# Side-chain replacements at a nanobody interface

The target was a tRNA synthetase RNA-binding protein from Alphaproteobacteria.

Target sequence: MAEDAPERIRIDKWLWHARFCKTRGLAQELVQGKRVRVNGLRVEKPGRAIGPGDVLTLRIGADTRLVRVLGCGTRRGPASEAQELYELVEAGA

Starting nanobody, numbered sequentially rather than by an antibody scheme: QLQLVESGGGLVQAGGSMRLSCAASRNVDTLSLGWHRQAPGKQRELVAKIFFRHPRYADSVKGRFTISRDNTKNTVYLQMNSLKVEDTAVYYCAAFNHIRDKEYWGQGTQVTVSS

The two are predicted to dock like this:
Amino acid sequence: MAEDAPERIRIDKWLWHARFCKTRGLAQELVQGKRVRVNGLRVEKPGRAIGPGDVLTLRIGADTRLVRVLGCGTRRGPASEAQELYELVEAGA
Amino acid sequence: QLQLVESGGGLVQAGGSMRLSCAASRNVDTLSLGWHRQAPGKQRELVAKIFFRHPRYADSVKGRFTISRDNTKNTVYLQMNSLKVEDTAVYYCAAFNHIRDKEYWGQGTQVTVSS
């Protein structure tokens, strides 16, 4: 039977699914470190729910990117699957 | 180099409505746009902001004010309904570039609500 992708998931899980972070723990640290905005608002709770249509601001290392969430996925798959979960809107530096 | 120019302010009776506009000199599609206000003797405060299609409002204006944007005109609007005397302030247009961490401000427009 086909699995349905969830409509929304925790942002820490999404960052891990989308391969912005190698582990859920690193994703939690990124969010708790105020490195993430959702729809222009800084978020600190790794359990904040997100889903398609949300625009994230991600500051990872020296890079800052705006990404639009396209999907939540059902697992952390290979890079090609992860890249389908978002589109790059803008990148700096 | 981003210029913001507010218009639409003036005098209005309590209970009335007013629409503010802010024209940007360049493309603002990926910027957060918003309105802040400053009453005499008070600190400047956020009124409303919008990032893509996601508006947010100060509690004091929820249900009365609506922010919107028209990216084809590089313009953000603030529709103010059910105005109160305490809404009297200078209203400033603001833009924020999340990539560059840079703020831009207009010169402000006076809104006066009379009883």
């Amino acid at each position: 039977m086909a699995e349905d992708a969830p409509e929304r998931i925790r942002i820490d899980k999404w960052l891990w699914h989308a391969r912005f972070c190698k582990t859920r723990g690193l994703a939690q640290e990124l969010v708790q470190g105020k490195r993430v905005r959702v729809n222009g608002l800084r978020v600190e709770k790794p359990g904040r729910a997100i889903g398609p249509g949300d625009v994230l601001t991600l500051r990872i290392g020296a890079d800052t990117r705006l990404v639009r969430v396209l999907g939540c996925g059902t697992r952390r798959g290979p890079a090609s699957e992860a890249q389908e979960l978002y589109e790059l809107v803008e990148a700096g530096a | 180099q981003l210029q913001l120019v507010e218009s639409g302010g003036g005098l209005v009776q309590a209970g009335g409505s007013m629409r503010l506009s802010c024209a940007a000199s360049r493309n603002v599609d990926t910027l957060s746009l918003g309105w802040h206000r400053q009453a005499p003797g008070k600190q400047r405060e956020l009124v409303a902001k919008i990032f893509f299609r996601h508006p947010r409002y100060a509690d004091s204006v929820k249900g009365r004010f609506t922010i919107s944007r028209d990216n084809t005109k590089n313009t953000v609007y603030l529709q103010m309904n059910s105005l109160k005397v305490e809404d009297t302030a200078v209203y400033y247009c603001a833009a924020f570039n999340h990539i560059r961490d840079k703020e831009y401000w207009g010169q402000g427009t006076q809104v006066t609500v009379s009883s």

All structures and effects on binding described here were computed, not measured.

## CDR2 and CDR1 beside target Val55 and Leu66

The first step made the replacement Phe51→Leu in CDR2 of the starting nanobody, the initial working design. The phenylalanine ring lay against target Asn39, Gly40, Val55 and Leu66. The variant was predicted to bind far less tightly than the working design and was dropped. It had no reliable modelled placement on the target, so the leucine's contacts were unknown. Leucine is also hydrophobic, which suggested that this patch depended on the size or flat shape of the ring.

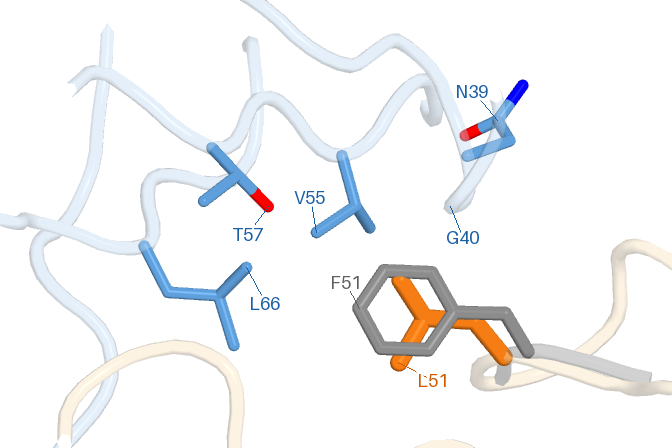
Phe51→Leu, with the old side chain in gray, the new one in orange, and target Asn39, Gly40, Val55, Thr57 and Leu66 in blue. The close-ups each come from a single predicted structure, whose polar contacts are dashed; only those that persist from model to model count as bonds in the text.

Next came Phe52→Thr, at the neighboring binder position, where the ring rested on target Val55. This was a large predicted loss for binding, and Phe52 stayed. The model could not settle on a bound arrangement. A small, partly polar threonine probably could not cover the exposed valine as phenylalanine had.

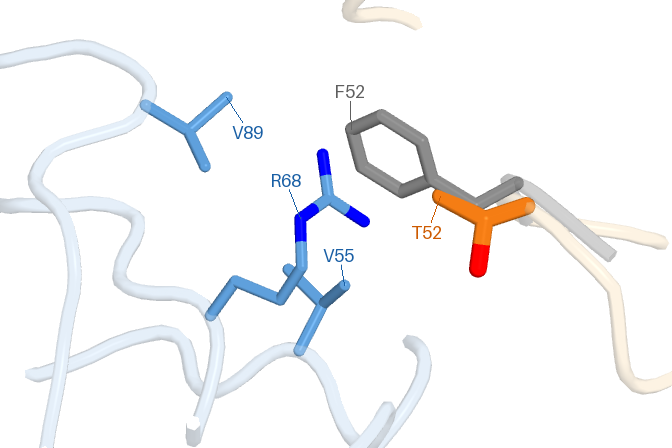
Phe52→Thr, overlaid on the earlier design's pose, near target Val55, Arg68 and Val89.

In CDR1, Thr30→Gln changed a residue that formed a hydrogen bond with target Glu90. Predicted engagement of the target was reduced, and the replacement was discarded. The modelled complex was too uncertain to interpret. Glutamine can also donate hydrogen bonds, so its length and flexibility seemed the likelier problem.

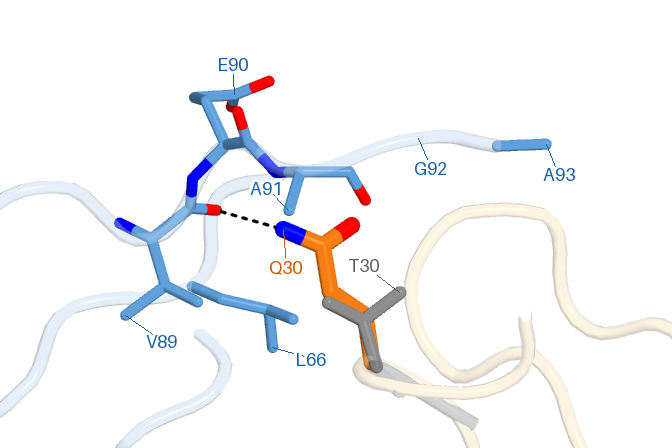
Thr30→Gln beside target Leu66 and the loop from Val89 to Ala93.

Thr30→Val exchanged the hydroxyl of the same threonine, the partner of target Glu90, for a methyl group. The model indicated that this left the interface about as strong as before, and the working design kept threonine. Valine made close contact with target Leu66 and Glu90 without the hydrogen bond. Elsewhere, binder Phe52 reached target Val89, and binder Ile99 lost touch with target Arg65. Threonine and valine are both short and branched at the beta carbon, so that shape appeared to matter more than the hydrogen bond.

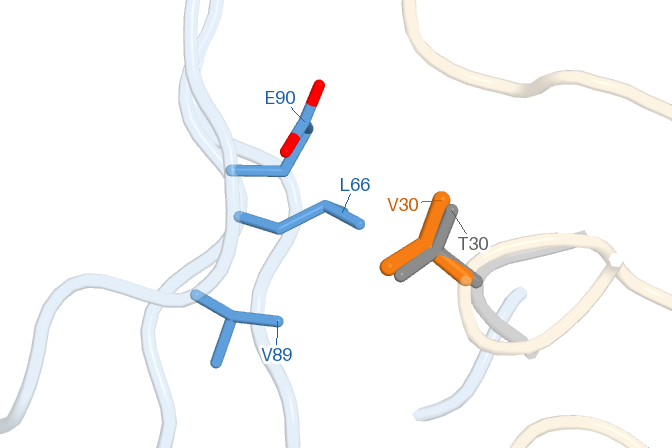
Thr30→Val with target Leu66, Val89 and Glu90.

Back in CDR2, Phe51→Ile put a branched aliphatic side chain in place of the ring that spanned target Asn39, Gly40, Val55 and Leu66. This variant was expected to bind much more weakly than the working design and was set aside. No dependable binding geometry emerged. As with leucine, hydrophobic character alone did not seem to substitute for a broad aromatic face.

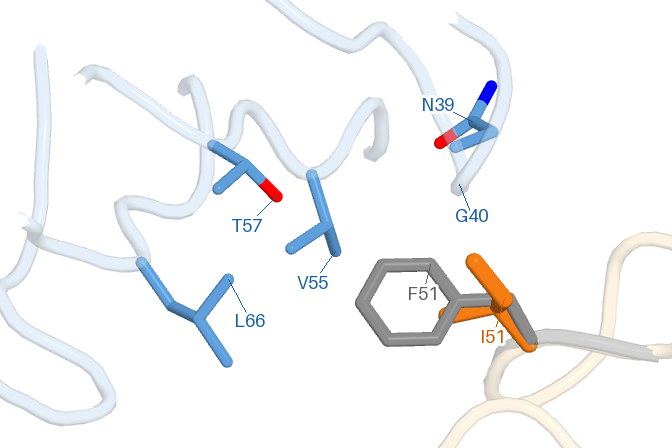
Phe51→Ile, overlaid on the earlier design's pose, among target Asn39, Gly40, Val55, Thr57 and Leu66.

## CDR2 and CDR3, from target Leu41 to Glu90

One step combined Arg56→Phe in CDR2 with Ile99→Leu in CDR3. The arginine only grazed target Leu41, while the isoleucine lay against target Thr64, Arg65 and Leu66 and the loop residues Glu90, Ala91 and Gly92. The pair was binding-neutral in the prediction and was not carried forward. Phe56 settled against target Leu41, Leu99 kept the isoleucine's contacts except Gly92, and binder Phe52 gained contact with target Val89. Both replacements may have been tolerated, although a gain from one could have hidden a loss from the other.

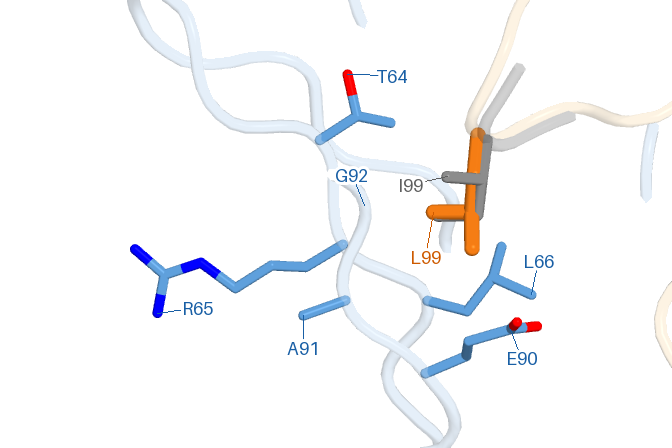
Ile99→Leu with target Thr64, Arg65, Leu66, Glu90, Ala91 and Gly92.

Phe51→Tyr added a hydroxyl to the ring that sat on target Asn39, Gly40, Val55 and Leu66. Computed engagement fell sharply, so phenylalanine was retained. The variant could not be placed on the target with any certainty. A plausible reading was that the site had no room or no polar partner for the hydroxyl. Together with leucine and isoleucine, tyrosine pointed to a narrow preference for an unsubstituted phenyl ring.

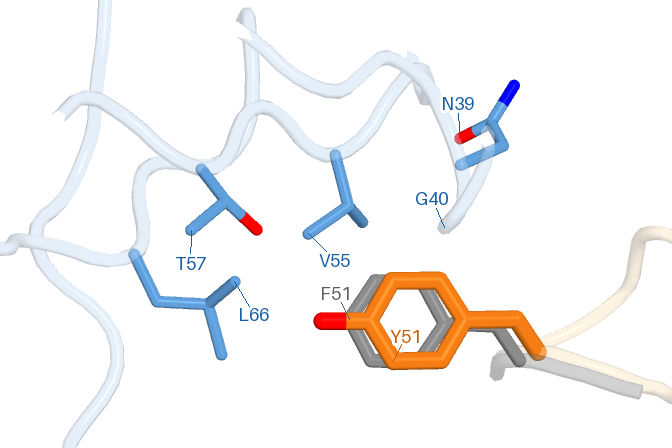
Phe51→Tyr with target Asn39, Gly40, Val55, Thr57 and Leu66.

Ile99→Thr put a smaller, more polar residue where isoleucine had touched the target segments Thr64 to Leu66 and Glu90 to Gly92. According to the model, the strength of the interface was essentially unchanged, and the working design kept Ile99. Threonine held on to target Thr64, Arg65, Leu66 and Glu90, lost Ala91 and Gly92, and formed a hydrogen bond with Glu90. The new polar interaction may have made up for the reduced packing.

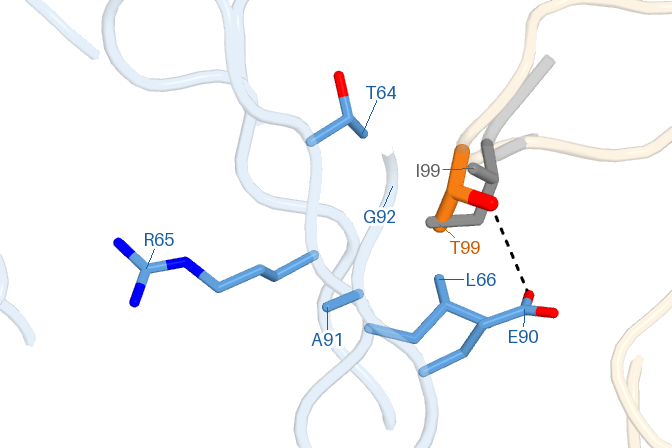
Ile99→Thr between target residues Thr64 to Leu66 and Glu90 to Gly92.

## Around target Asn39, Val55 and Glu90

His54→Phe changed a CDR2 residue that both leaned on target Asn39 and formed a hydrogen bond with it. The variant was predicted to bind more tightly, and it became the working design. Phenylalanine stayed against Asn39 without the hydrogen bond, and binder Ile99 lost its contact with target Arg65. The larger, less polar ring may have been easier to bury. A hydrogen bond at an interface often adds little, because both partners must first give up their bonds to water.

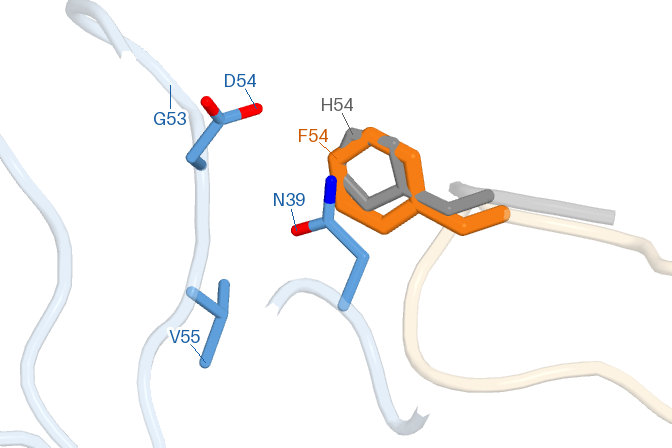
His54→Phe on the binder, facing target Asn39, Gly53, Asp54 and Val55.

In this working design, binder Thr30 touched target Leu66 and Glu90 and still formed its hydrogen bond with Glu90. The next step was Thr30→Asn. It was a predicted loss for binding and was not kept. Asparagine contacted target Val89 and bonded to the backbone of Glu90, but no longer touched Leu66. Binder Asn97 and Arg100 gained hydrogen bonds to the target backbone at Ala93 and Gly92, respectively. Meanwhile, binder Ile99 lost target Thr64 and Glu90, and binder Lys49 came near the similarly charged target Arg37. The added hydrogen bonds apparently did not repay these changes, consistent with a preference for a short, beta-branched residue at position 30.

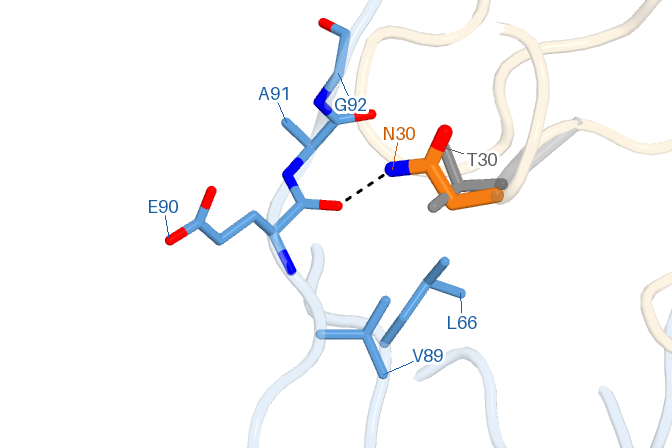
Thr30→Asn with target Leu66 and the loop from Val89 to Gly92.

Phe54→Tyr added a hydroxyl to the binder ring resting on target Asn39. Modelled engagement was lower than in the working design, so Phe54 remained. Tyrosine preserved the Asn39 contact and added a hydrogen bond to the backbone of target Gly53, so the contacts alone did not explain the decline. As with histidine, the cost of taking a polar group out of water may have exceeded the benefit of its bond.

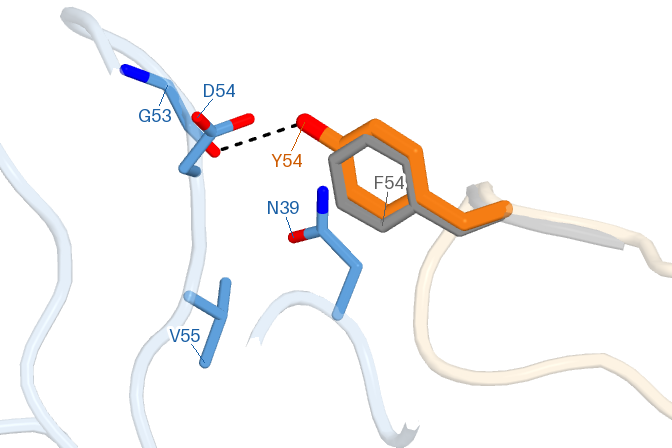
Phe54→Tyr on the binder, near target Asn39, Gly53, Asp54 and Val55.

Phe52→Glu and Arg56→Ile were then made together. In the working design, Phe52 covered target Val55, and Arg56 now lay against target Leu41. The model indicated a greatly weakened interface, and neither replacement was adopted. Both new residues kept those contacts, and Glu52 also formed a salt bridge with target Arg68. Placing a charge against hydrophobic Val55 was a plausible cause, in line with the earlier threonine result, but the contribution of Ile56 could not be separated.

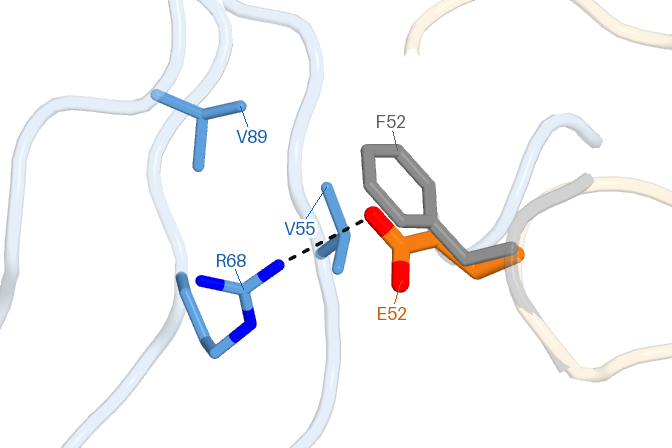
Phe52→Glu with target Val55, Arg68 and Val89.

Another step paired Phe54→Ile with Phe96→Met. Phe54 rested on target Asn39, whereas Phe96 in CDR3 only brushed target Arg37. The variant was expected to bind far less tightly than the working design and was rejected. Isoleucine still touched Asn39 and methionine still brushed Arg37, leaving no clear explanation in the contacts. Position 54 may have needed a flat ring, Phe96 may have supported the shape of CDR3, or both.

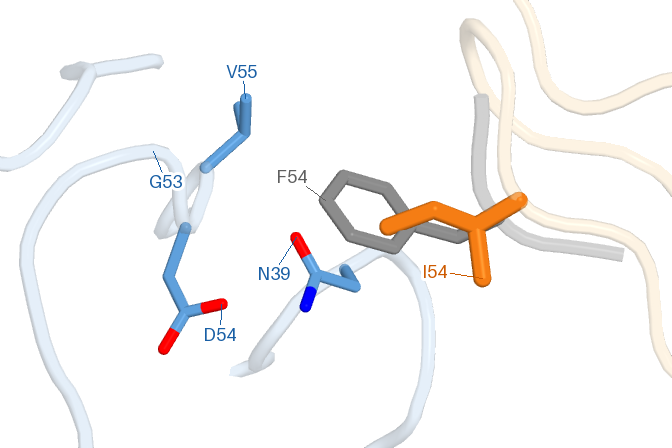
Phe54→Ile on the binder, beside target Asn39, Gly53, Asp54 and Val55.

## Along target Arg37, Gly40 and Leu41

Ser32→Asp introduced a negative charge in CDR1, where serine had made no consistent contact with the target. This was a predicted gain for binding, and Asp32 joined Phe54 in the working design. The aspartate made only a marginal contact with target Gly40, too little to explain the result. It might have offset positive charge around binder Lys49 and target Arg37, or steadied the binder's loops, but neither effect was established.

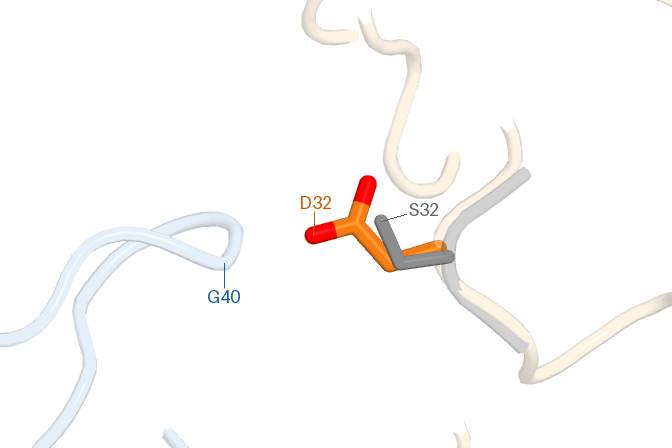
Ser32→Asp near target Gly40.

Arg56→Tyr was next combined with Asn97→Asp. The arginine lay on target Leu41, and the CDR3 asparagine had no lasting target contact. Predicted engagement improved, and both replacements entered the working design. Tyr56 rested on Leu41, while Asp97 still had no steady partner on the target. Binder Lys49 formed a hydrogen bond with the backbone of target Gly40, though it also approached the positive target Arg37, and binder Arg100 bonded to the backbone of target Gly92. Binder Thr30 lost its hydrogen bond to target Glu90, and binder Ile99 lost target Thr64 and Glu90. An aromatic face may have suited Leu41, and the lower net positive charge may have helped near the target's arginines, but neither replacement could be credited alone.

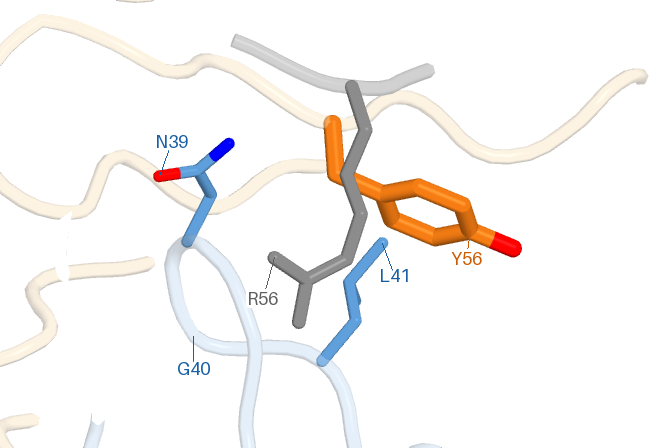
Arg56→Tyr with target Asn39, Gly40 and Leu41.

Phe51→Leu was then tried in this new background, where the ring still contacted target Asn39, Gly40, Val55 and Leu66. The model again reported a much weaker interface, and Phe51 stayed. This time the contacts could be read: leucine retained only Asn39, and binder Thr30 also lost target Leu66. This supported the idea that the ring bridged the target's Asn39 loop and the hydrophobic strand residues, a span that leucine could not cover.

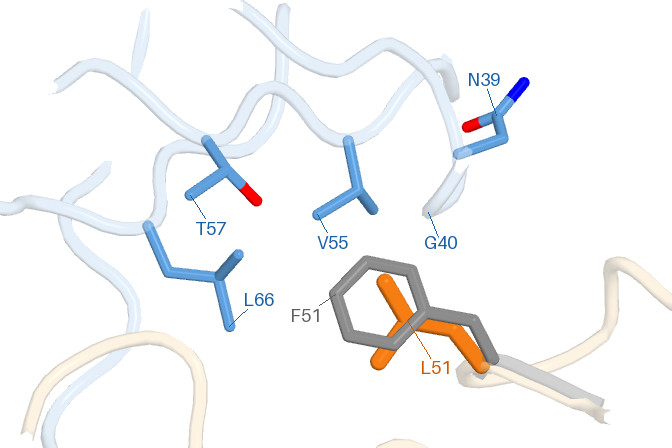
Phe51→Leu among target Asn39, Gly40, Val55, Thr57 and Leu66.

Tyr56→Phe removed the hydroxyl from the binder ring lying on target Leu41. The variant was predicted to bind about as well as the working design, which kept tyrosine. Phenylalanine made the same contact with Leu41, suggesting that the hydroxyl contributed little. The two rings were thus interchangeable here in the model, unlike at binder positions 51 and 54.

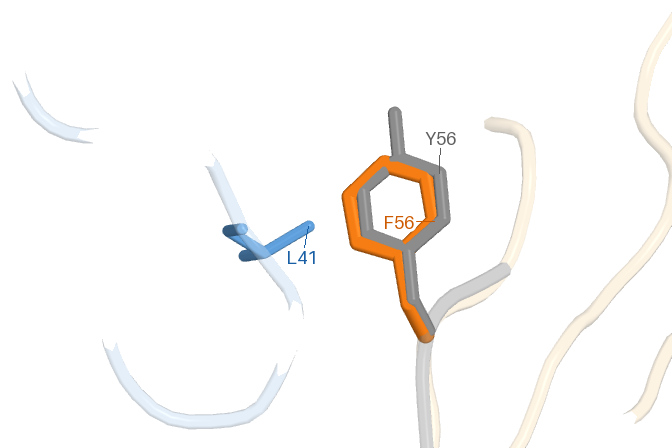
Tyr56→Phe beside target Leu41.

In CDR3, His98→Asp was combined with Ile99→Asn. The histidine lay against target Arg37, and the isoleucine against target Leu66 and Ala91. The pair was a large predicted loss for binding and was discarded. No trustworthy bound structure was obtained, so there was no evidence of a salt bridge between Asp98 and Arg37. Losing the histidine ring, the nonpolar surface facing Leu66, or both could have been responsible.

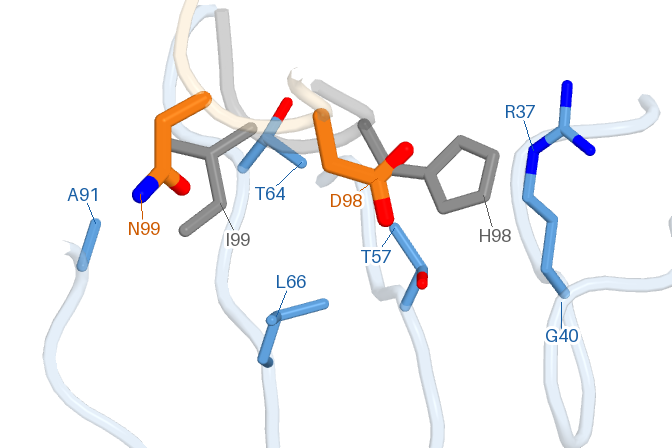
His98→Asp and Ile99→Asn, overlaid on the earlier design's pose, with target Arg37, Gly40, Thr57, Thr64, Leu66 and Ala91.

## The whole interface

The best design overall carried Ser32→Asp, His54→Phe, Arg56→Tyr and Asn97→Asp. It was predicted to bind far better than the starting nanobody, and its interface was modelled with confidence.

Final sequence: QLQLVESGGGLVQAGGSMRLSCAASRNVDTLDLGWHRQAPGKQRELVAKIFFRFPYYADSVKGRFTISRDNTKNTVYLQMNSLKVEDTAVYYCAAFDHIRDKEYWGQGTQVTVSS

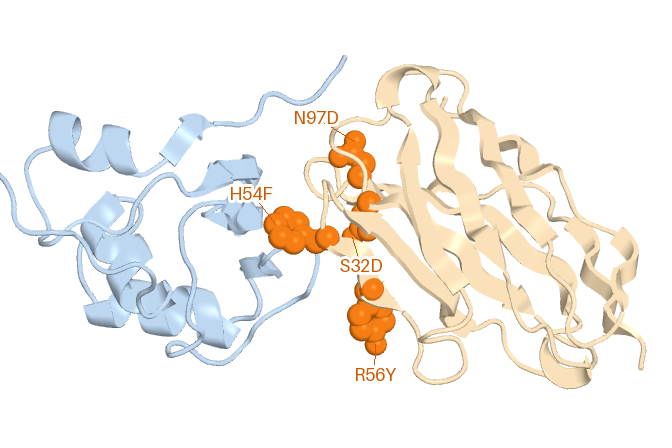
The final complex, with the target in pale blue, the binder in pale orange and the side chains that differ from the start as orange spheres.

The predictions favored a binder whose CDR2 laid aromatic rings across the target's Asn39 to Leu41 loop and the adjoining hydrophobic strands. Binder Phe51, on target Asn39, Gly40, Val55 and Leu66, was the clearest requirement, since leucine, isoleucine and tyrosine were all strongly disfavored. Phenylalanine was also preferred at position 52, against target Val55, Leu66 and Val89, and at position 54, against target Asn39. Either tyrosine or phenylalanine served at position 56, over target Leu41.

Around this core, the model favored a short, beta-branched residue at binder position 30, near target Leu66. Position 99, also beside Leu66, accepted isoleucine, threonine or, in a paired replacement, leucine. Binder His98 remained against target Arg37, and binder Lys49 and Arg100 bonded to the target backbone, although none of these was tested alone. Aspartate was favored at the margins of the contact surface, at position 32 and, together with Tyr56, at position 97.

The changes to avoid, by these predictions, were replacing the rings at binder positions 51, 52 and 54 with aliphatic or polar side chains, putting an amide at position 30, and pairing Asp98 with Asn99. Several variants gained a hydrogen bond or salt bridge and were still predicted to bind less well, so side-chain shape and nonpolar coverage appeared to be the better guides against this target.